# Reading a Three-Helix Binder Against a Universal Stress Protein

## The site and the starting design

This site poses a mixed chemical problem: greasy helix side chains and an exposed tyrosine lie beside arginines and serine-rich loops. A binder must bury the first group while giving the second group polar partners. The target is a bacterial universal stress protein, and the binder is an 85-residue minibinder. Every structure and binding effect described here is a computed prediction; nothing was measured in a laboratory.

Target sequence: MVSKILVPTDGSETARKAVEYAVELAKQLKASIIVLTVIDNRSFAAQTVPAEETAMHIIEPIEDYLRGAAQEYAEEIMRLCDESGVQSKTVVRTGHPVENIVKEAEESKVDLIVMGSHGRSALSASLLGSVAYGVIHNQTKVPVLIVRRD

Starting design: PSEVEIVLEELDEYLDEVEEQIELAEKLGDKEFVRSFKFARKRFKNAKSLADKDEDEFFERSEMAVNLYNIILEMFEKKLEKAKQ

Computed backbone of the complex, before any changes:
């Protein structure tokens, strides 16, 4: 019985197909959803420590943008869930996407993960993005439903 | 062509595109986005350097570089859209 669904997202337009699918599925199953936005900071963990100017003028503005986008997206998803009669919760974490998705799935004891095949960076040679692949590989107790981009 | 060769070609296309964005940001006097696009350019170059060293890391870093660039581009495009209003 699926009663709690985790929906990881990067807050982008390309991730929205997976969220919309998950909300419709939750409506049919009378399940709740947790929408997890992970602000991916791996690109800022360069091989060297960033200079103070890089942190202040590049990294912080990008992270601030992503936090704002995550908040807007969370409000949008909550409205969609309310209109669909689906209980929802939104969570924002910062860090490695795979680690945070696996951690949230365990802590919230979800029954299903619904996620997109790719994030913002869909390279044409890849059938499955590194985050989706990592989630499948690094947790073994919860089914993962992959929503393809088209 | 191999998957590595396909992704290398895609990265070269992104490098061409980021140079155009740097030029546009410079023409507009937007020092913040000049810095941000140059940062993205460096990430593309770093990813390319892995192609013949570690294929798994190459694909991961390429994904991360494209993701970073698309975020910066999205921010820049929204700023330009507000300037039209």
């Amino acid at each position: 019985m699926v009663s709690k669904i985790l929906v990881p997202t990067d807050g982008s337009e390309t991730a929205r197909k997976a969220v919309e699918y998950a909300v419709e599925l939750a409506k049919q199953l009378k399940a709740s959803i947790i929408v997890l936005t992970v602000i991916d900071n791996r690109s800022f963990a360069a091989q060297t420590v960033p200079a103070e100017e890089t942190a202040m003028h590049i990294i912080e503005p990008i992270e601030d943008y992503l936090r704002g986008a995550a908040q807007e997206y969370a409000e949008e998803i909550m409205r969609l869930c309310d209109e669909s009669g689906v209980q929802s919760k939104t969570v924002v974490r910062t860090g490695h996407p795979v680690e945070n998705i696996v951690k949230e799935a365990e802590e919230s004891k979800v029954d299903l993960i619904v996620m997109g095949s790719h994030g913002r960076s869909a390279l044409s040679a890849s059938l499955l993005g590194s985050v989706a692949y990592g989630v499948i590989h690094n947790q073994t107790k919860v089914p993962v439903l992959i929503v393809r981009r088209d | 062509p191999s998957e590595v060769e396909i992704v290398l070609e895609e990265l070269d296309e992104y490098l061409d595109e980021v140079e155009e964005q740097i030029e546009l940001a410079e023409k507009l006097g937007d020092k913040e986005f000049v810095r941000s696009f140059k940062f993205a350019r460096k990430r593309f170059k770093n990813a390319k350097s892995l192609a013949d060293k570690d294929e798994d890391e190459f694909f991961e870093r390429s994904e991360m570089a494209v993701n970073l660039y698309n975020i910066i581009l999205e921010m820049f495009e929204k700023k330009l859209e507000k300037a039209k209003q």

The target's I58, I62 and Y65 form the greasy stretch, with F44 nearby. R42 and R120 supply positive charge, and S121, S124 and S130 offer hydrogen bonds. The binder's helix 1 faces L123 to A125, helix 2 faces F44 to I58, and helix 3 runs across the middle.

## Helix 3 across the target's Y65 and R120

The first mutant is E3I + M64D + M75L. In the starting design, E3 rests against the target's A125, M64 covers R42, and M75 sits on I62 and Y65. The mutant ranks far lower, so the starting design remains the working design. L75 keeps both of its contacts and D64 gains a salt bridge with R42, but I3 loses its hold on A125, and the binder's F39 no longer reaches F44. The new charge pair evidently doesn't make up for the losses, though the three swaps can't be separated.

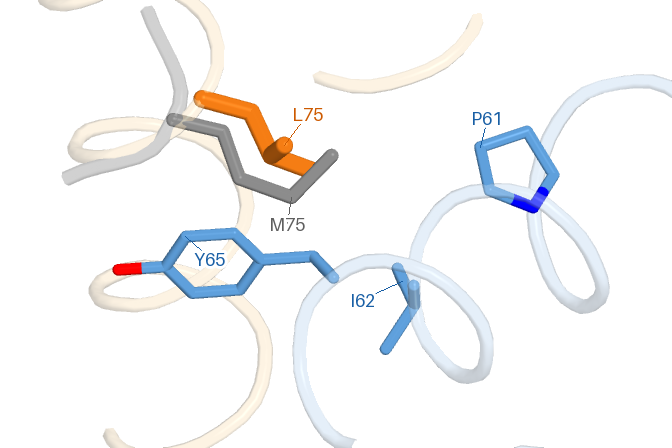
The M75L swap beside the target's P61, I62 and Y65, with the old side chain in gray, the new one in orange and the target in blue. Dashes in these pictures mark polar contacts in a single prediction; the discussion ignores those that don't recur across predictions.

Next comes E10V + F39L + E74Y. E10 hydrogen-bonds to the target's S124, F39 lies against F44, T54 and I58, and E74 both hydrogen-bonds to Y65 and forms a salt bridge with R120. Predicted binding is greatly reduced, and none of the swaps is kept. The new side chains have no reliably predicted position, so contacts can't explain the drop. One likely contributor is that tyrosine lacks the negative charge that E74 offers R120.

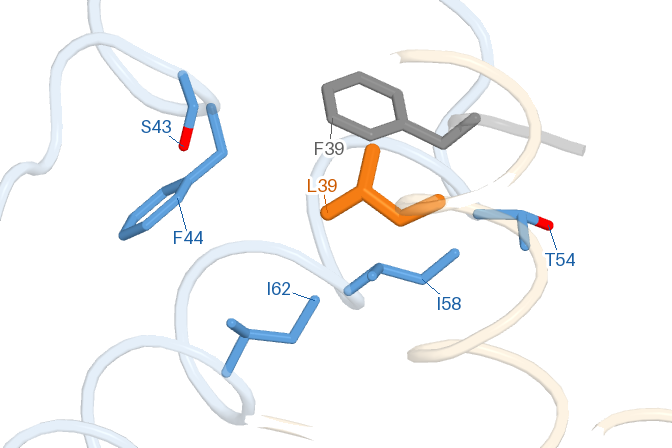
The F39L swap near the target's S43, F44, T54, I58 and I62.

The mutant V7Q + I71N + E74W changes V7, which touches the target's L123; I71, which nestles among Y65, L66 and R120; and E74 again. It is computed to be strongly unfavorable, and the working design stands. Again the new side chains can't be placed with confidence. Polar asparagine is probably a poor replacement for isoleucine beside Y65 and L66, but the other two swaps may matter as much.

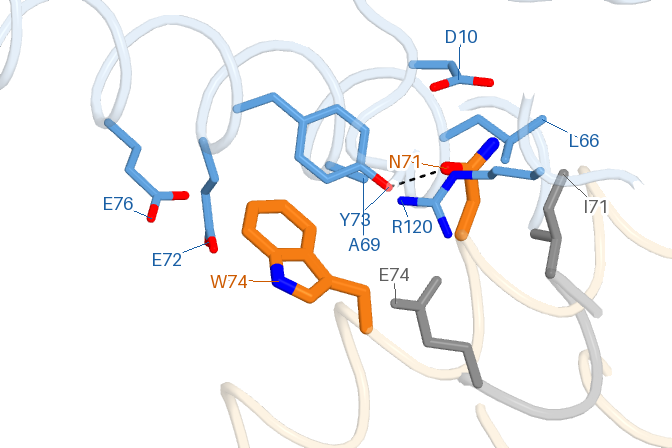
The I71N and E74W swaps near the target's D10, L66, A69, E72, Y73, E76 and R120.

## Helix 2 along the target's H57 and I58

In E32Q + S36L, both original residues make only glancing contact: E32 with the target's H57, and S36 with H57 and I58. This mutant is predicted to improve binding, and both swaps enter the working design. Q32 now hydrogen-bonds to the backbone of H57, while L36 settles on I58 and I62. Leucine probably suits this greasy patch better than small, polar serine, although the two swaps were not tested apart.

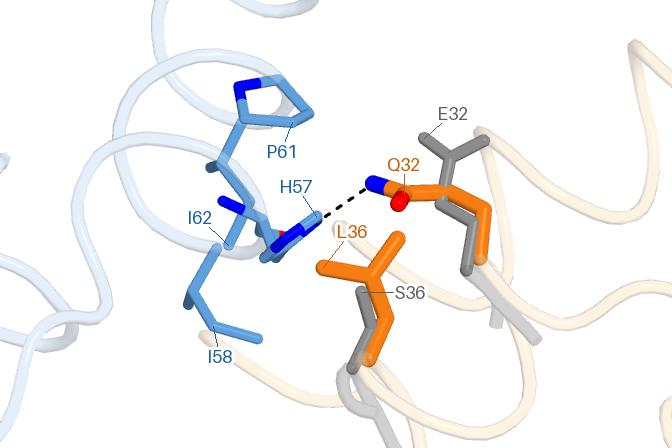
The S36L and E32Q swaps beside the target's H57, I58, P61 and I62.

E3V + R35F + R43A follows. E3 still rests on the target's A125, R35 lies against H57, and R43 hydrogen-bonds to the backbone of S43. Predicted affinity is lower, so all three swaps are dropped. V3 only grazes A125, F35 finds no lasting partner, and A43 merely brushes Q47. Alanine is too short and nonpolar to replace arginine's hydrogen bond, which may account for part of the loss.

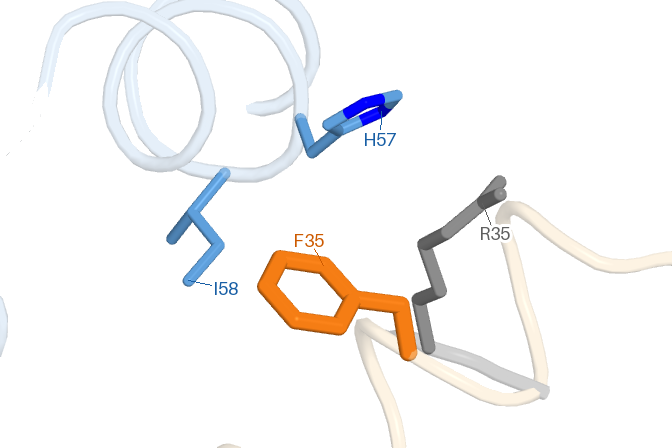
The R35F swap near the target's H57 and I58.

## The serine loop and the Y65 ridge

The mutant R43K + V66F + N67D starts from R43's hydrogen bond to the backbone of the target's S43, V66's contact with S121, and N67's light contacts with D40, S43, R120 and S121. Predicted binding is essentially unchanged, and the swaps are not adopted. K43 keeps the bond to S43, F66 reaches L123, and D67 hydrogen-bonds to S121 and its backbone. Meanwhile N70 gives up its bond to the backbone of R120 and the binder's L68 leaves F44, so gains and losses may roughly cancel.

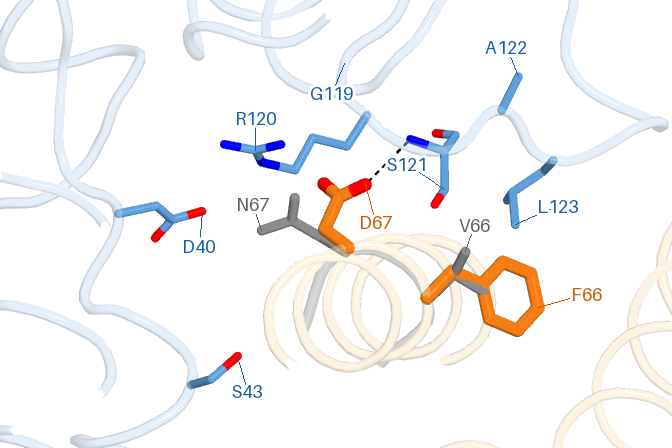
The N67D and V66F swaps around the target's D40, S43, G119, R120, S121, A122 and L123.

M64Q + I71Y alters M64, which covers the target's R42 and bonds to S43 through its own backbone, and I71, which touches Y65, L66 and R120. The mutant ranks far below the working design, which carries on unaltered. Surprisingly, Q64 still covers R42 and Y71 still meets all three of its partners. However, N70 and E74 both lose contacts with R120. The larger tyrosine may crowd its neighbors, though M64Q could share the blame.

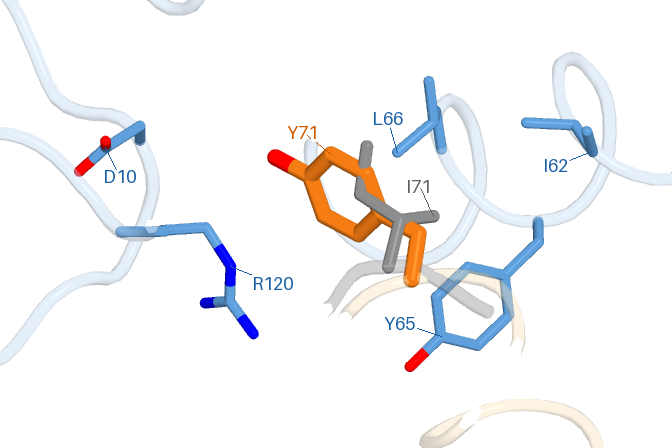
The I71Y swap among the target's D10, I62, Y65, L66 and R120.

## From the I58 and I62 patch to S130

Q32H + L36A + E74H touches three contact positions: Q32, bonded to the backbone of the target's H57; L36, on I58 and I62; and E74, held by Y65 and R120. Predicted affinity is much lower, and the working design keeps its Q32, L36 and E74. No new contacts can be read with confidence. Alanine offers less greasy surface than leucine, and histidine lacks glutamate's negative charge, so either could plausibly contribute.

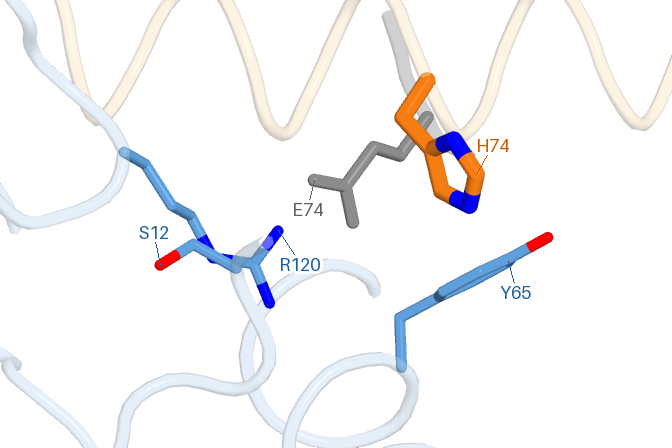
The E74H swap near the target's S12, Y65 and R120.

In E63M + K78F, the outgoing E63 hydrogen-bonds to the target's S130 and its backbone, and K78 hydrogen-bonds to Y65. The pair is computed to be unfavorable, and neither swap is carried forward. M63 leans on L123 and S130 but can't hydrogen-bond through its side chain as glutamate did, while F78 loses Y65 altogether. The lost polar contacts probably outweigh the added greasy surface.

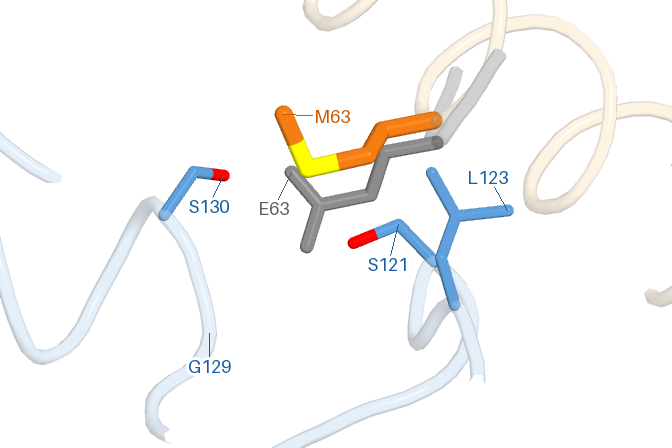
The E63M swap beside the target's S121, L123, G129 and S130.

## Helix 3 over the R120 and S121 loop

S62M + N67E + N70Y replaces two lightly placed residues, S62 near the target's L123 and N67 near the loop, plus N70, which hydrogen-bonds to the backbone of R120. The mutant ranks about level with the working design, so nothing changes. M62 now covers L123, Y70 lies against R120, and E67 forms a salt bridge with R120. But E67 also sits close to the target's D10, a like charge that may offset the attraction.

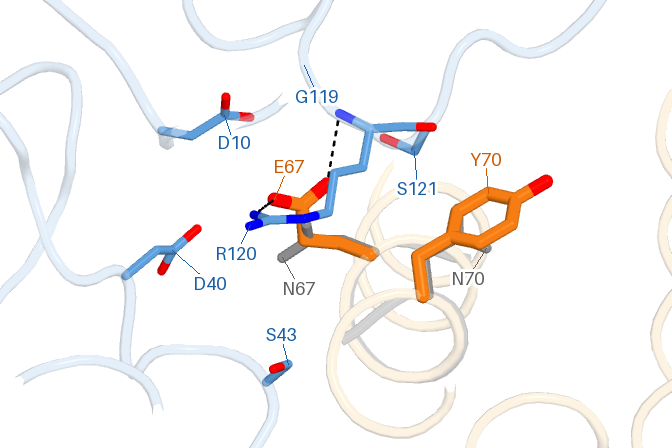
The N67E and N70Y swaps near the target's D10, D40, S43, G119, R120 and S121.

The mutant L36R + L68Q + E74Q takes L36 from the target's I58 and I62, L68 from F44, and E74 from Y65 and R120. It is predicted to impair binding severely, and the working design is retained. R36 bonds to the backbone of H57 and touches P61, Q68 bonds to S43, and Q74 bonds to R120 but loses Y65. New hydrogen bonds seem unable to repay the lost greasy contacts and the salt bridge, whichever swap weighs most.

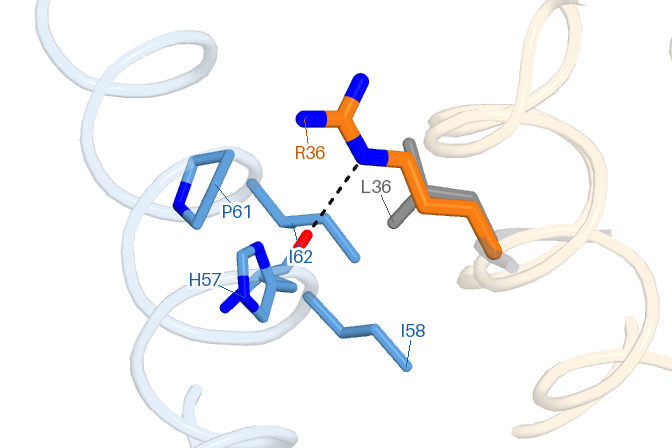
The L36R swap near the target's H57, I58, P61 and I62.

L28N + N67D + N70V combines L28, which touches nothing on the target, with N67, still only lightly placed, and N70, bonded to the backbone of R120. Predicted binding is improved, and all three swaps join the working design. D67 hydrogen-bonds to the target's S121 and its backbone, V70 only skims S121, and N28 remains clear of the target. The D67 bonds may help, but they also appeared in an earlier mutant that brought no gain, so the credit can't be assigned.

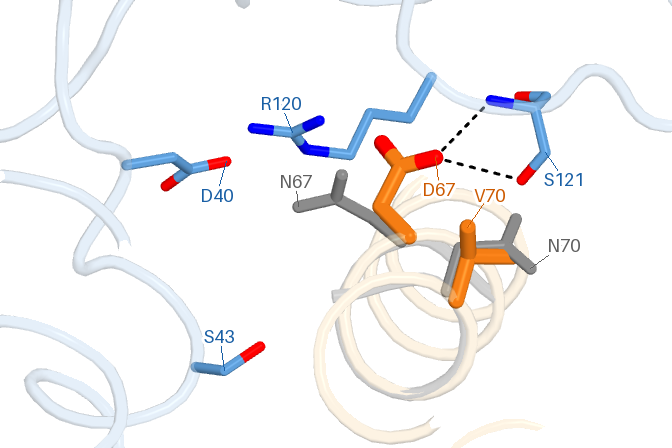
The N67D and N70V swaps near the target's D40, S43, R120 and S121.

## Around the target's L123, R42 and I62

L15I + V66A pairs L15, which is away from the target, with V66, which lightly meets S121 and L123. Predicted affinity barely moves, and the working design stays put. A66 keeps the same light contacts, suggesting that little depends on side-chain size here.

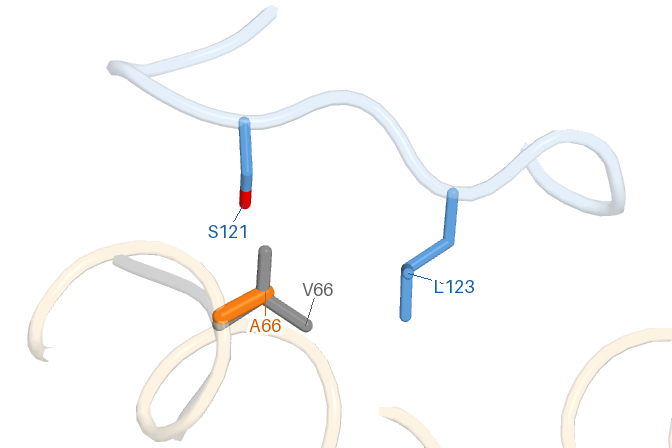
The V66A swap near the target's S121 and L123.

In F44L + M64L + A83Q, only M64 touches the target, covering R42; the binder's own F44 and A83 do not. The mutant is computed to be neither better nor worse, and it isn't adopted. L64 still covers R42, probably because leucine is also a sizeable nonpolar side chain.

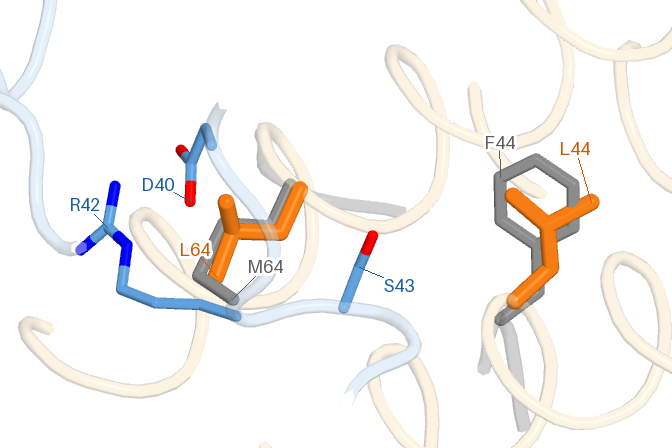
The M64L and F44L swaps near the target's D40, R42 and S43.

E13D + M64L + V66A joins E13, which makes no contact, to M64 on the target's R42 and V66 beside S121 and L123. It ranks on a par with the working design, which is left as it was. L64 and A66 preserve the old contacts, in keeping with a modest role for the exact side chain at either position.

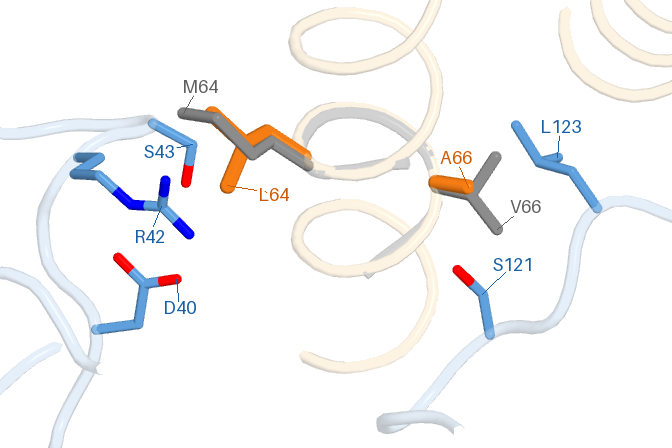
The M64L and V66A swaps near the target's D40, R42, S43, S121 and L123.

R61K + I72V changes R61, which grazes the target's R42, and I72, which rests on I62. No real difference in predicted binding results, and neither swap is kept. K61 loses its contact and V72 only skims I62, perhaps because valine is smaller. Neither loss appears costly.

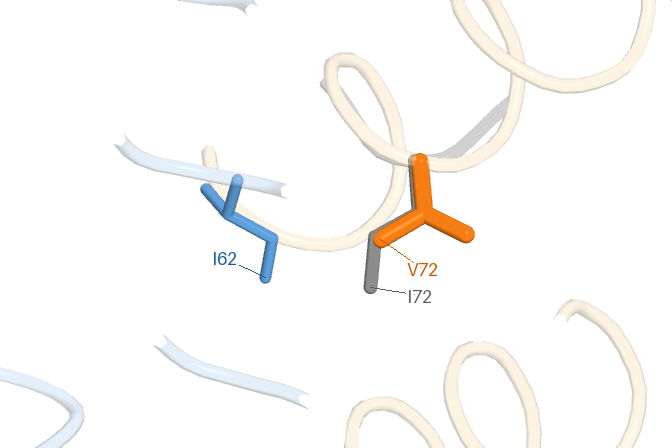
The I72V swap beside the target's I62.

## F39 beside the target's F44

F39I + R61E alters F39, which spans the target's F44, Q47 and I58, and R61, again only near R42. Predicted binding is strongly reduced, so both swaps are rejected. I39 holds on to I58 alone, and the binder's L36 and I72 both lose I62. Isoleucine is smaller than phenylalanine and not aromatic, which probably leaves F44 uncovered. R61E may add to the harm.

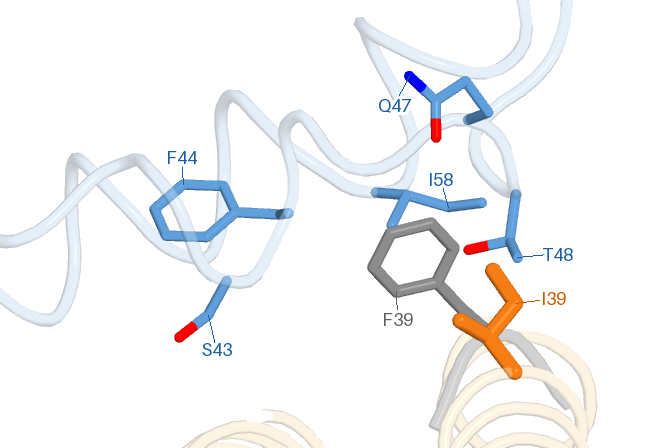
The F39I swap near the target's S43, F44, Q47, T48 and I58.

## The final design

The best design overall is the L28N + N67D + N70V mutant, which also carries E32Q + S36L. It is predicted to bind better than the starting design.

Final design: PSEVEIVLEELDEYLDEVEEQIELAEKNGDKQFVRLFKFARKRFKNAKSLADKDEDEFFERSEMAVDLYVIILEMFEKKLEKAKQ

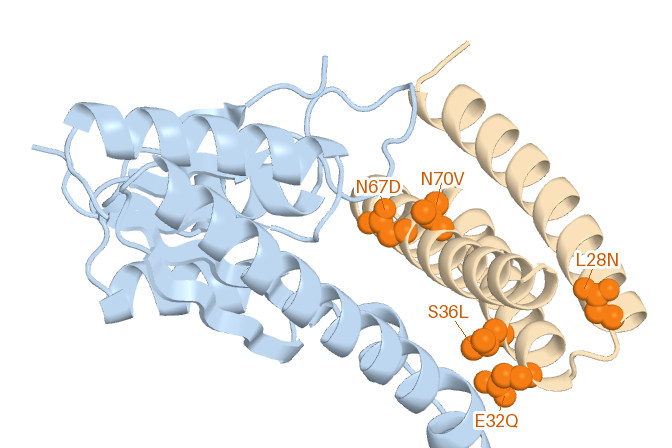
The whole final complex, with the target in pale blue, the binder in pale orange and the side chains that differ from the start as orange spheres.

## What this target wants from a binder

The predictions favor a greasy core flanked by well-placed polar groups. On helix 2, they favor phenylalanine at 39, facing the target's F44 and I58, and leucine at 36, over I58 and I62. Every mutant that replaces either one falls far behind, though always alongside other swaps.

On helix 3, glutamate at 74 looks most valuable, beside Y65 and R120: tyrosine, tryptophan, histidine and glutamine all accompany large predicted losses. Isoleucine at 71 is favored over asparagine or tyrosine, and glutamate at 63 over methionine, again with companion swaps clouding the case. Aspartate at 67 can bond to S121, but its own benefit is unproven.

Other positions look forgiving. At 64, leucine serves as well as methionine over R42, while aspartate and glutamine appear only in poor mutants. Position 66 accepts valine, alanine or phenylalanine. What the predictions warn against is trading greasy contacts near I58, I62 and Y65 for polar ones, or removing the charge that faces R120.